Designing a minibinder against TsaB

A patch of nonpolar side chains bordered by charges and loops poses a familiar chemical problem: a partner must cover the greasy surface without stranding polar groups away from water. The target here was TsaB, the dimerization subunit of the tRNA threonylcarbamoyltransferase complex, from a candidate-phylum bacterium, and the binder was a helical protein of 94 residues. All structures and outcomes were computed, and none was tested at the bench.

Target sequence: MYLGLRTDSPVVEMYLYSVDGERIAFAEWRADRGMAKGLLLHIETFLKTHEAEFTLLKGVFVFAGPGSFTGLRIGITVANALSYSLSVPVVGACGDDIWAADCVSRLQRGKNDRVVVPFYGAAPRITQPKK

Starting binder, the first baseline: DEDEEDELKELYRKVKKLEKKSKKVPDDEDALEKLIGEIFDLFIEFYSLFENNPPLFKKYIQKLVYFFFKVASGSKSVEELKDNAAKKFDEDFQ

The predicted pose of the binder on its target:
């Protein structure tokens, strides 16, 4: 399974995909003033709700921006730490349209960014995600 | 090579300071966000300097991952992630 996170706003998005590229689950959590304290617990609850756990993950993906500086850093730190602790690949993407599907496709092809870095700018659309 | 040693010493110093901060995990969200941000900044700085030197990269990334899970809210699964990071750190120094 692949775990996806998006934390660029007060509403956290959590994604669960099969290794075949099908979305198993999606959930939103309005973290507001509790994202740093609550994110890992909410991810754990999300996984348990869908009969999964951290040890079943084969990869992690995370939204890299643009967006809130504080929110992106929290989500990206979680994704990078999970990747290293579980010894699984991590990929990031920018922009809004197909970012999750793009990340899942890259994980399926064996891509690994090793450390996802954020894109903070209000700059024009990025045609290529960071690698 | 001497320049890499100086950068390594500075990074090690930053990690040691972070370790002291992580012993007293703040309950305040703003302070916790700041601490996570410091962990994040070190992830990025260390990766950019040592991505082509796997032994040094592995050494310091493992320490940062351990500190991150130490400051995260405790659940059974989070404790297992913390223990995995600690085991990897010890194995690399055996």
């Amino acid at each position: 399974m692949y775990l996806g996170l998006r934390t660029d706003s007060p509403v956290v998005e959590m994604y669960l995909y099969s290794v075949d590229g099908e979305r198993i689950a999606f959930a939103e959590w309005r973290a507001d003033r509790g994202m740093a304290k609550g994110l890992l617990l909410h991810i754990e609850t999300f996984l348990k709700t869908h009969e999964a756990e951290f040890t079943l993950l084969k990869g992690v993906f995370v939204f890299a921006g643009p967006g809130s500086f504080t929110g992106l850093r929290i989500g990206i730190t979680v994704a990078n730490a999970l990747s290293y602790s579980l010894s699984v690949p991590v990929v990031g993407a920018c922009g809004d349209d197909i970012w999750a599907a793009d990340c899942v496709s890259r994980l399926q092809r064996g891509k690994n960014d090793r450390v996802v870095v954020p894109f903070y700018g209000a700059a024009p659309r990025i045609t290529q995600p960071k690698k | 090579d001497e320049d890499e040693e100086d950068e390594l010493k500075e990074l090690y110093r930053k990690v040691k300071k972070l370790e002291k901060k992580s012993k007293k995990v703040p309950d305040d969200e703003d302070a916790l966000e700041k601490l996570i941000g410091e962990i994040f900044d070190l992830f990025i700085e260390f990766y950019s300097l040592f991505e082509n030197n796997p032994p040094l990269f592995k050494k310091y990334i493992q320490k940062l991952v351990y500190f991150f899970f130490k400051v995260a809210s405790g659940s059974k699964s989070v404790e297992e992630l913390k223990d995995n990071a600690a085991k990897k750190f010890d194995e690399d120094f055996q």

The first mutant combined G37Y, I39Q and I44N in the binder's second helix. G37 had grazed target R73, I39 had brushed target T77, and I44 had rested against target V117. Predicted affinity decreased sharply, and no reliable binding geometry emerged. Crowding by the tyrosine or the loss of two nonpolar side chains could have been responsible.

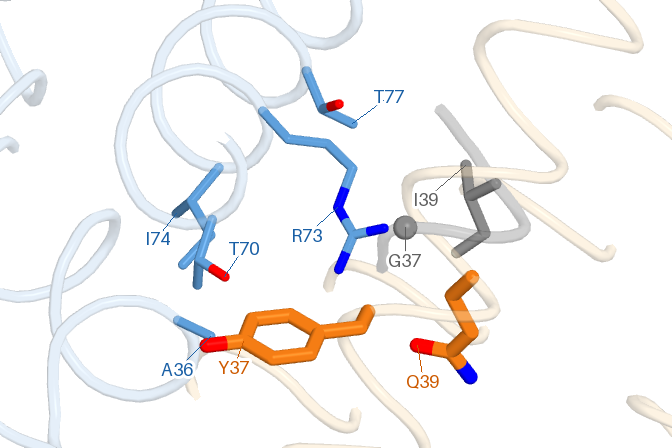
G37Y and I39Q near target R73, I74 and T77, with old side chains in gray, new ones in orange and target residues in blue. In every panel, a dashed line is a polar contact in that particular model; the text counts only contacts that most of the models share.

L32E, G37S and F40N altered the same helix. L32 had lain against target A36 and K37, G37 at the edge of target R73, and F40 across target R73, I76 and P118. This was a far poorer predicted binder, and it could not be placed with confidence. Two hydrophobic contacts had been given up together, so no single replacement could be blamed.

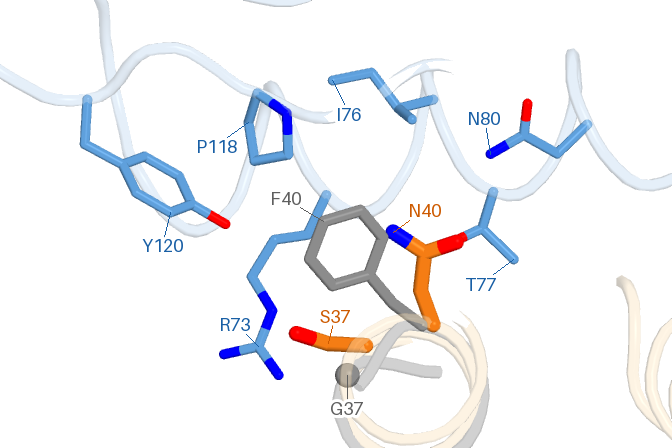
F40N and G37S superposed on the baseline pose, near target R73, I76, T77 and P118.

E29R reversed a charge at the start of that helix. The glutamate had nestled against the target loop from R33 to K37, hydrogen bonding to the backbone of M35, A36 and K37. Predicted affinity fell steeply, leaving no trustworthy pose. A carboxylate can accept hydrogen bonds from several backbone NH groups, whereas arginine cannot, and its positive charge probably also sat badly between target R33 and K37.

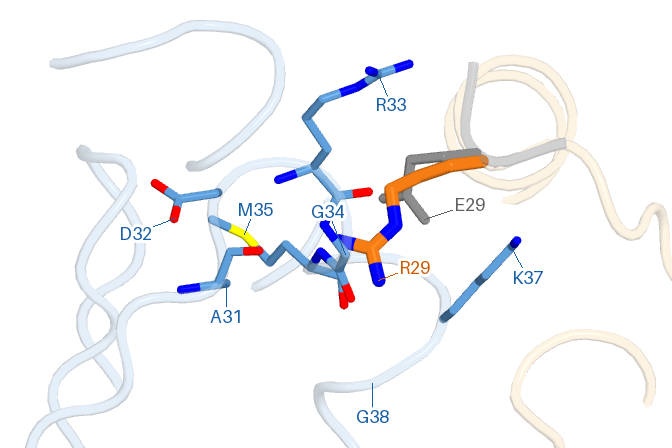
E29R superposed on the baseline pose, beside the target loop from R33 to K37.

S75D replaced a binder loop serine that had hydrogen bonded to target E44. Predicted affinity was essentially unchanged, and the baseline stayed. The aspartate made no lasting contact, which suggested that this hydrogen bond was dispensable.

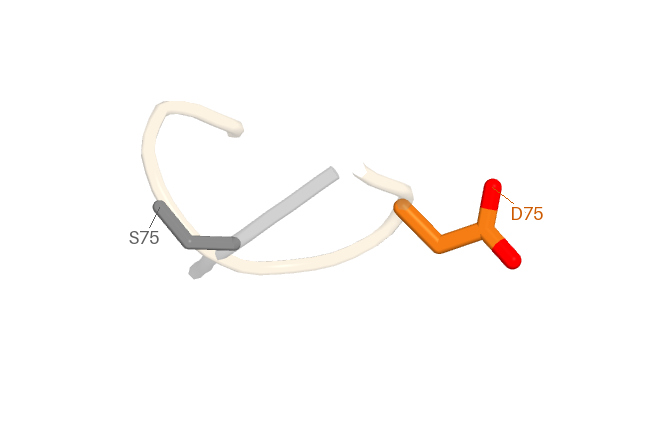
S75D, with the baseline binder superposed on the mutant pose and no target residue near enough to show.

L32Q put an amide where leucine had covered target A36 and K37. The mutant was a poorer predicted binder. Glutamine only skimmed K37, and the binder lost hydrogen bonds from D27 to target K37 and from E29 to the target M35 backbone. The leucine seemed to steady the polar network around it.

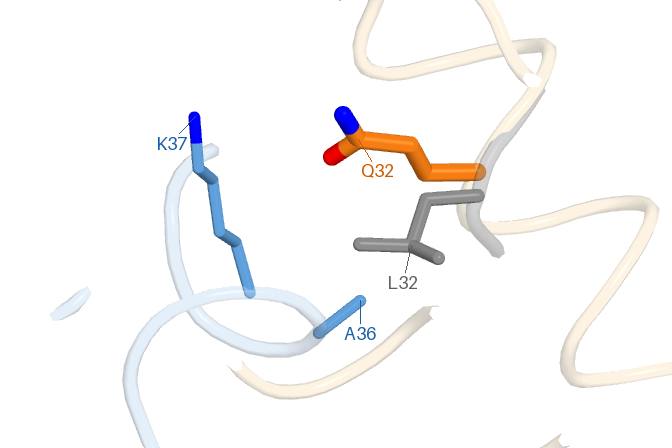
L32Q beside target A36 and K37.

V65T, in the third helix, exchanged a methyl for a hydroxyl on a side chain that had touched target A81 and Y84. Predicted affinity increased, and this became the baseline. Threonine kept both contacts and added target S85. Its valine-like shape probably preserved the fit while its hydroxyl suited the more polar neighbor, although no new hydrogen bond appeared.

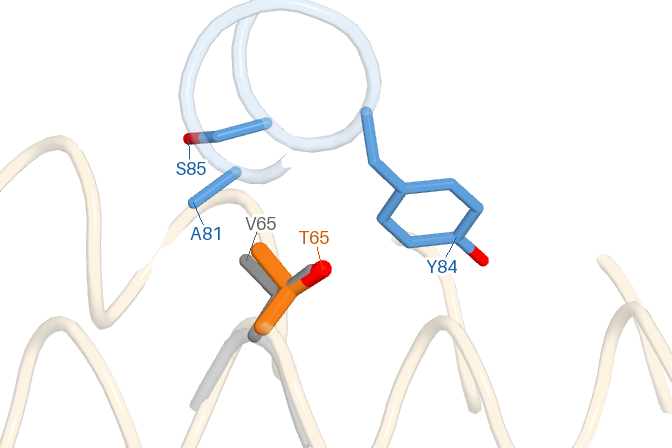
V65T against target A81, Y84 and S85.

F50N removed an aromatic ring at the end of the second helix that had made no persistent target contact. Predicted affinity decreased. The asparagine made none either, and binder Q62 even gained a hydrogen bond to target Y84, so the contacts did not explain the result. The ring may have supported the binder's own fold.

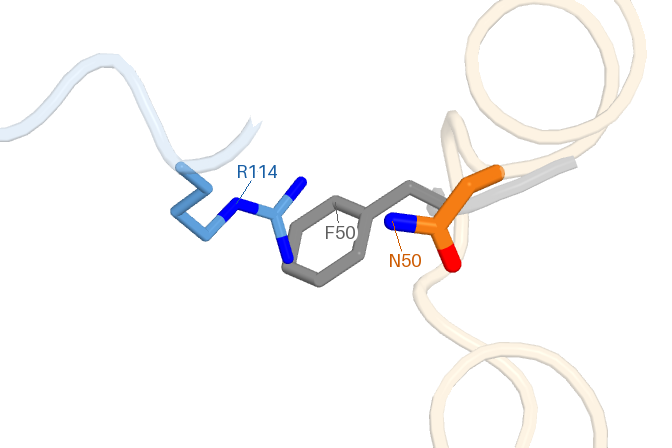
F50N near target R114.

F40M, F69N and S77E spanned three helices. F40 had covered target R73, I76 and P118; F69 had pressed on target L40, A81, L82 and S85; and S77 had touched target F54 and hydrogen bonded to target E44. The combination was a much poorer predicted binder. Methionine still reached R73 and P118, but N69 lost hold of the target, and E77, despite a hydrogen bond to the F54 backbone, approached target E44 and E53. Lost hydrophobic burial and charge repulsion were both plausible causes.

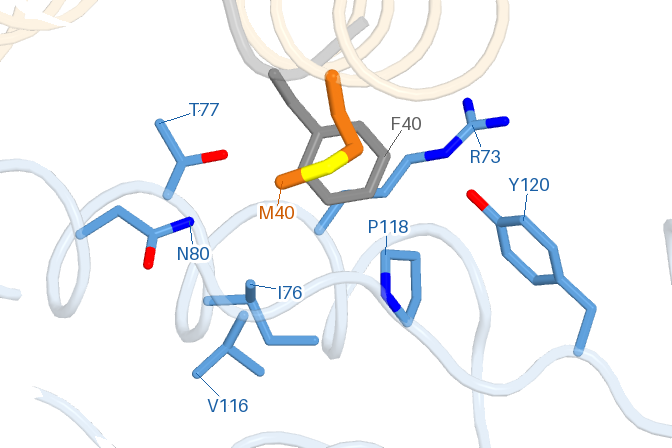
F40M among target R73, I76, T77 and P118.

K88L replaced a fourth-helix lysine that had hydrogen bonded to target S87. Predicted affinity went down. Leucine found no stable partner, and a new contact between binder Y47 and target R114 did not compensate. This rim position apparently benefited from a long hydrogen bond donor.

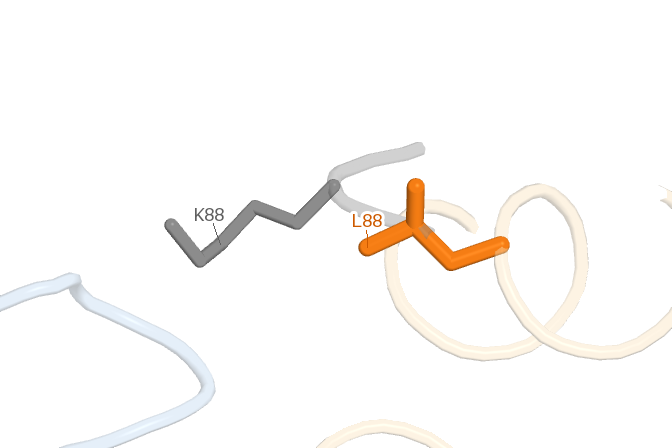
K88L, with the baseline binder superposed on the mutant pose and no target residue near enough to show.

D27T and F69M came next. The loop residue D27 had formed a backbone hydrogen bond with target K37, while F69 had filled the space among target L40, A81, L82 and S85. Predicted affinity decreased greatly. T27 lost its partner, methionine retained only A81, and the bond from binder K88 to target S87 disappeared. A flexible chain was probably a weak substitute for the broad ring, though D27T may have contributed.

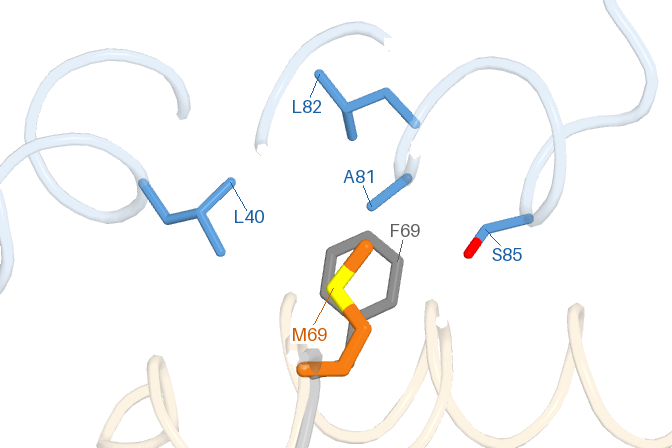
F69M beside target L40, A81, L82 and S85.

Another mutant carried E29D, F69H and S75D, changing the glutamate bound to the backbone of target residues 35 to 37, the ring on target L40 and L82, and the serine bonded to target E44. It was a far poorer predicted binder, with no dependable pose. Since S75D alone had been neutral, suspicion fell on the shorter reach of aspartate and the polarity of histidine.

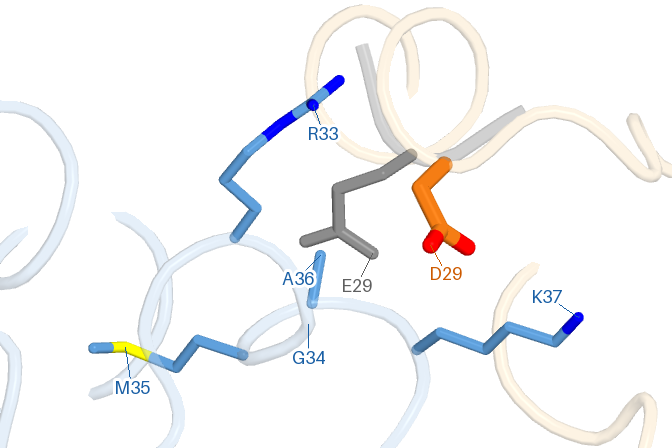
E29D beside the target loop from R33 to K37.

E29S and F68V shrank that same loop-binding glutamate and a third-helix ring that had contacted target L40, T77, V78 and A81. Predicted affinity dropped heavily. Serine made one kind of contact, a hydrogen bond to the target R33 backbone; valine no longer reached L40; and binder D27 let go of target K37. Both side chains were probably too short, and their effects could not be separated.

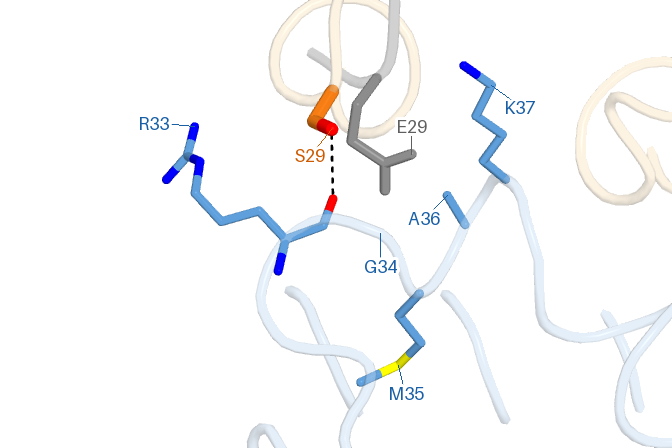
E29S beside target R33, G34, M35, A36 and K37.

L32D introduced an acid in place of the leucine lying on target A36 and K37. The result was a much poorer predicted binder, even though aspartate formed a salt bridge with K37. The same D27 and E29 hydrogen bonds vanished as with glutamine. An exposed ion pair evidently could not make up for nonpolar packing beside this loop.

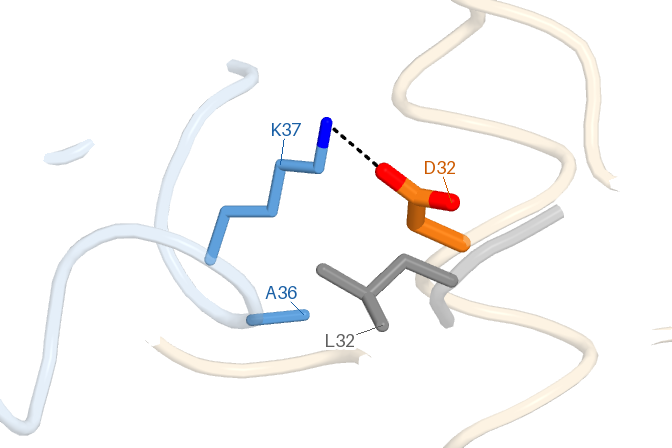
L32D beside target A36 and K37.

Y47K and F89I changed a second-helix tyrosine that had leaned on target V115 and V117, and a fourth-helix phenylalanine with no regular target contact. Predicted affinity increased, and both replacements entered the baseline. Lysine still lay along V115 and now hydrogen bonded to the backbone of target D113 and V115, although the salt bridge from binder D41 to target R73 was lost. An amine reaching exposed carbonyls was the likelier explanation, but I89, which stayed off the target, could have acted through the fold.

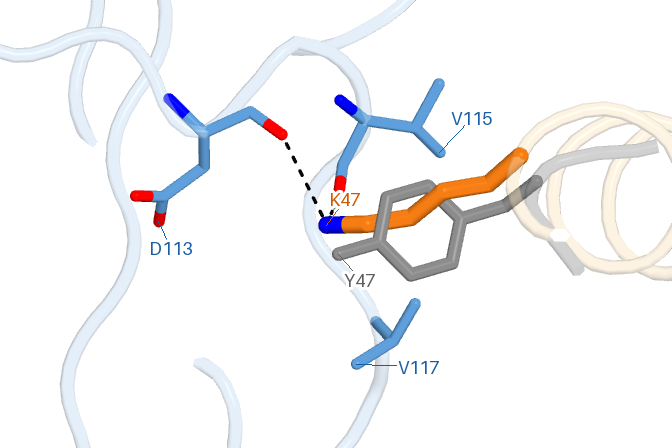
Y47K near target D113, V115 and V117.

Q62A trimmed a third-helix glutamine that had touched target Y84 and hydrogen bonded to its backbone. Predicted affinity held about level, and the baseline was retained. Alanine still touched Y84, binder K58 made a backbone hydrogen bond to it, and the D41 salt bridge to target R73 returned. These adjustments may have offset the loss of the amide.

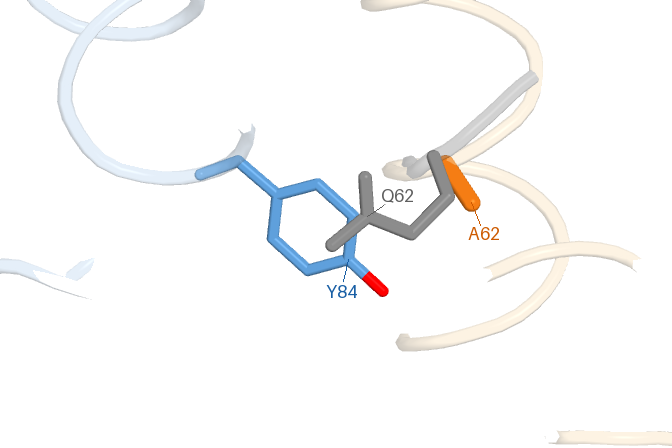
Q62A against target Y84.

E2P, E10R and F40N were then combined. The two first-helix glutamates had made no sustained target contact, while F40 had spanned target R73, I76 and P118. This was a better predicted binder, and all three were carried forward. P2 and R10 stayed clear of the target. N40 kept R73 and hydrogen bonded to target T77, while binder D41 regained its salt bridge to R73 and binder I44 its contact with P118. The ring was therefore not essential, and the earlier decrease involving F40N may have come from L32E or G37S. Credit for this gain could not be assigned to asparagine alone.

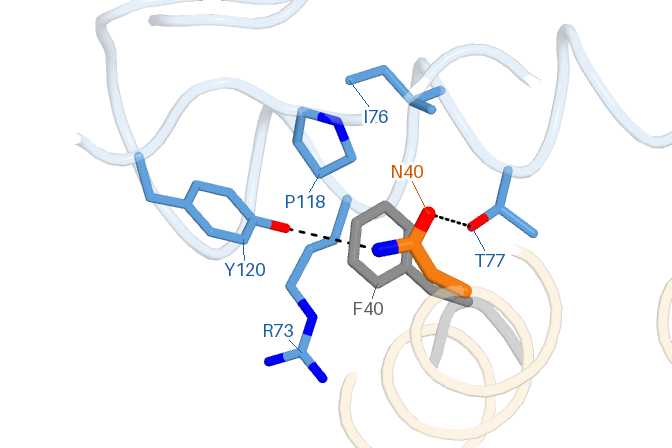
F40N among target R73, I76, T77 and P118.

V78G removed a fourth-helix side chain that had rested on target L40. Predicted affinity scarcely moved, and the baseline stood. Glycine barely reached L40, so that contact seemed to matter little.

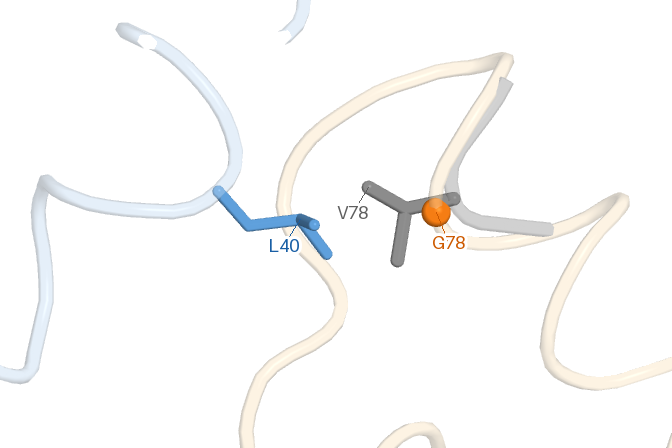
V78G near target L40.

T65E and L81T changed the threonine on target A81, Y84 and S85, and a fourth-helix leucine that had contacted target F54, L82 and L86, with a backbone hydrogen bond to S85. Predicted affinity decreased markedly. E65 kept its neighbors and hydrogen bonded to the S85 backbone; T81 bonded to target E44 and kept F54, but lost both leucines. Binder S77 and V78 also lost packing. The new hydrogen bonds probably could not repay the uncovered hydrophobic surface or the cost of confining a charge.

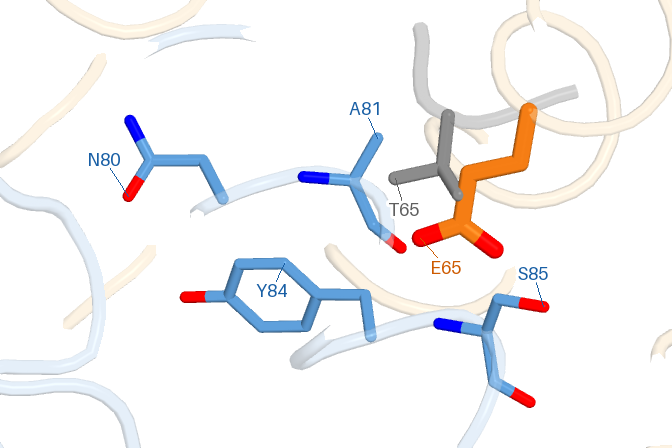
T65E against target A81, Y84 and S85.

D28L replaced a binder loop aspartate that had only glanced off target K37. It gave a poorer predicted binder. Leucine had no consistent target contact, so the interface explained little; the aspartate may have capped the second helix or offered weak attraction to the lysine.

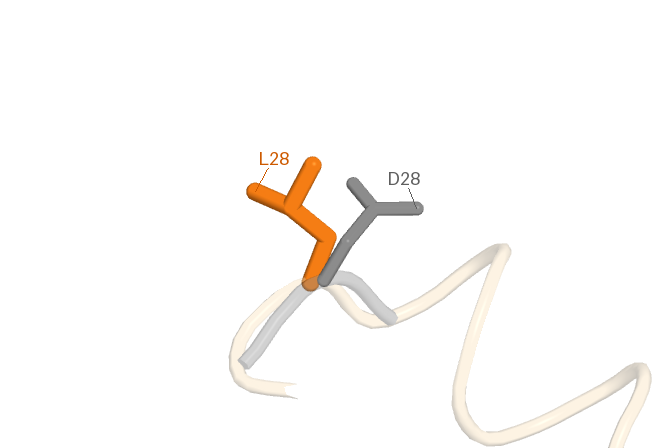
D28L, with no target residue near enough to show.

The best design carried E2P, E10R, F40N, Y47K, V65T and F89I. It was a far better predicted binder than the start, with a confidently modelled interface.

Final binder: DPDEEDELKRLYRKVKKLEKKSKKVPDDEDALEKLIGEINDLFIEFKSLFENNPPLFKKYIQKLTYFFFKVASGSKSVEELKDNAAKKIDEDFQ

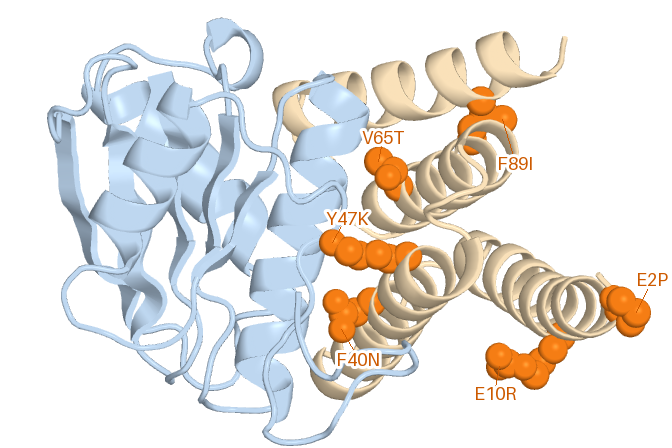
The final complex, with the target in pale blue, the binder in pale orange and side chains that differ from the start as orange spheres.

The predictions favored a binder with glutamate at 29 to grip the backbone of target residues 35 to 37, and leucine at 32 to pack beside it. They favored large hydrophobic side chains over the target's L40, F54, V78, A81, L82 and L86, supplied by binder F68, F69 and L81, though these were changed only alongside other positions. Polar groups suited the margins: threonine at 65 by target S85, lysine at 88 by target S87 and, less certainly, lysine at 47 by the target D113 and V115 backbone and asparagine at 40 by target T77. Binder positions 62, 75 and 78 tolerated the replacements tried. The changes to avoid were a positive charge at 29, polar residues at 32, and stripping F50 or D28 merely because they hardly touched the target; shrinking the hydrophobic anchors or placing an acid at 77 near target E44 and E53 also looked unfavorable.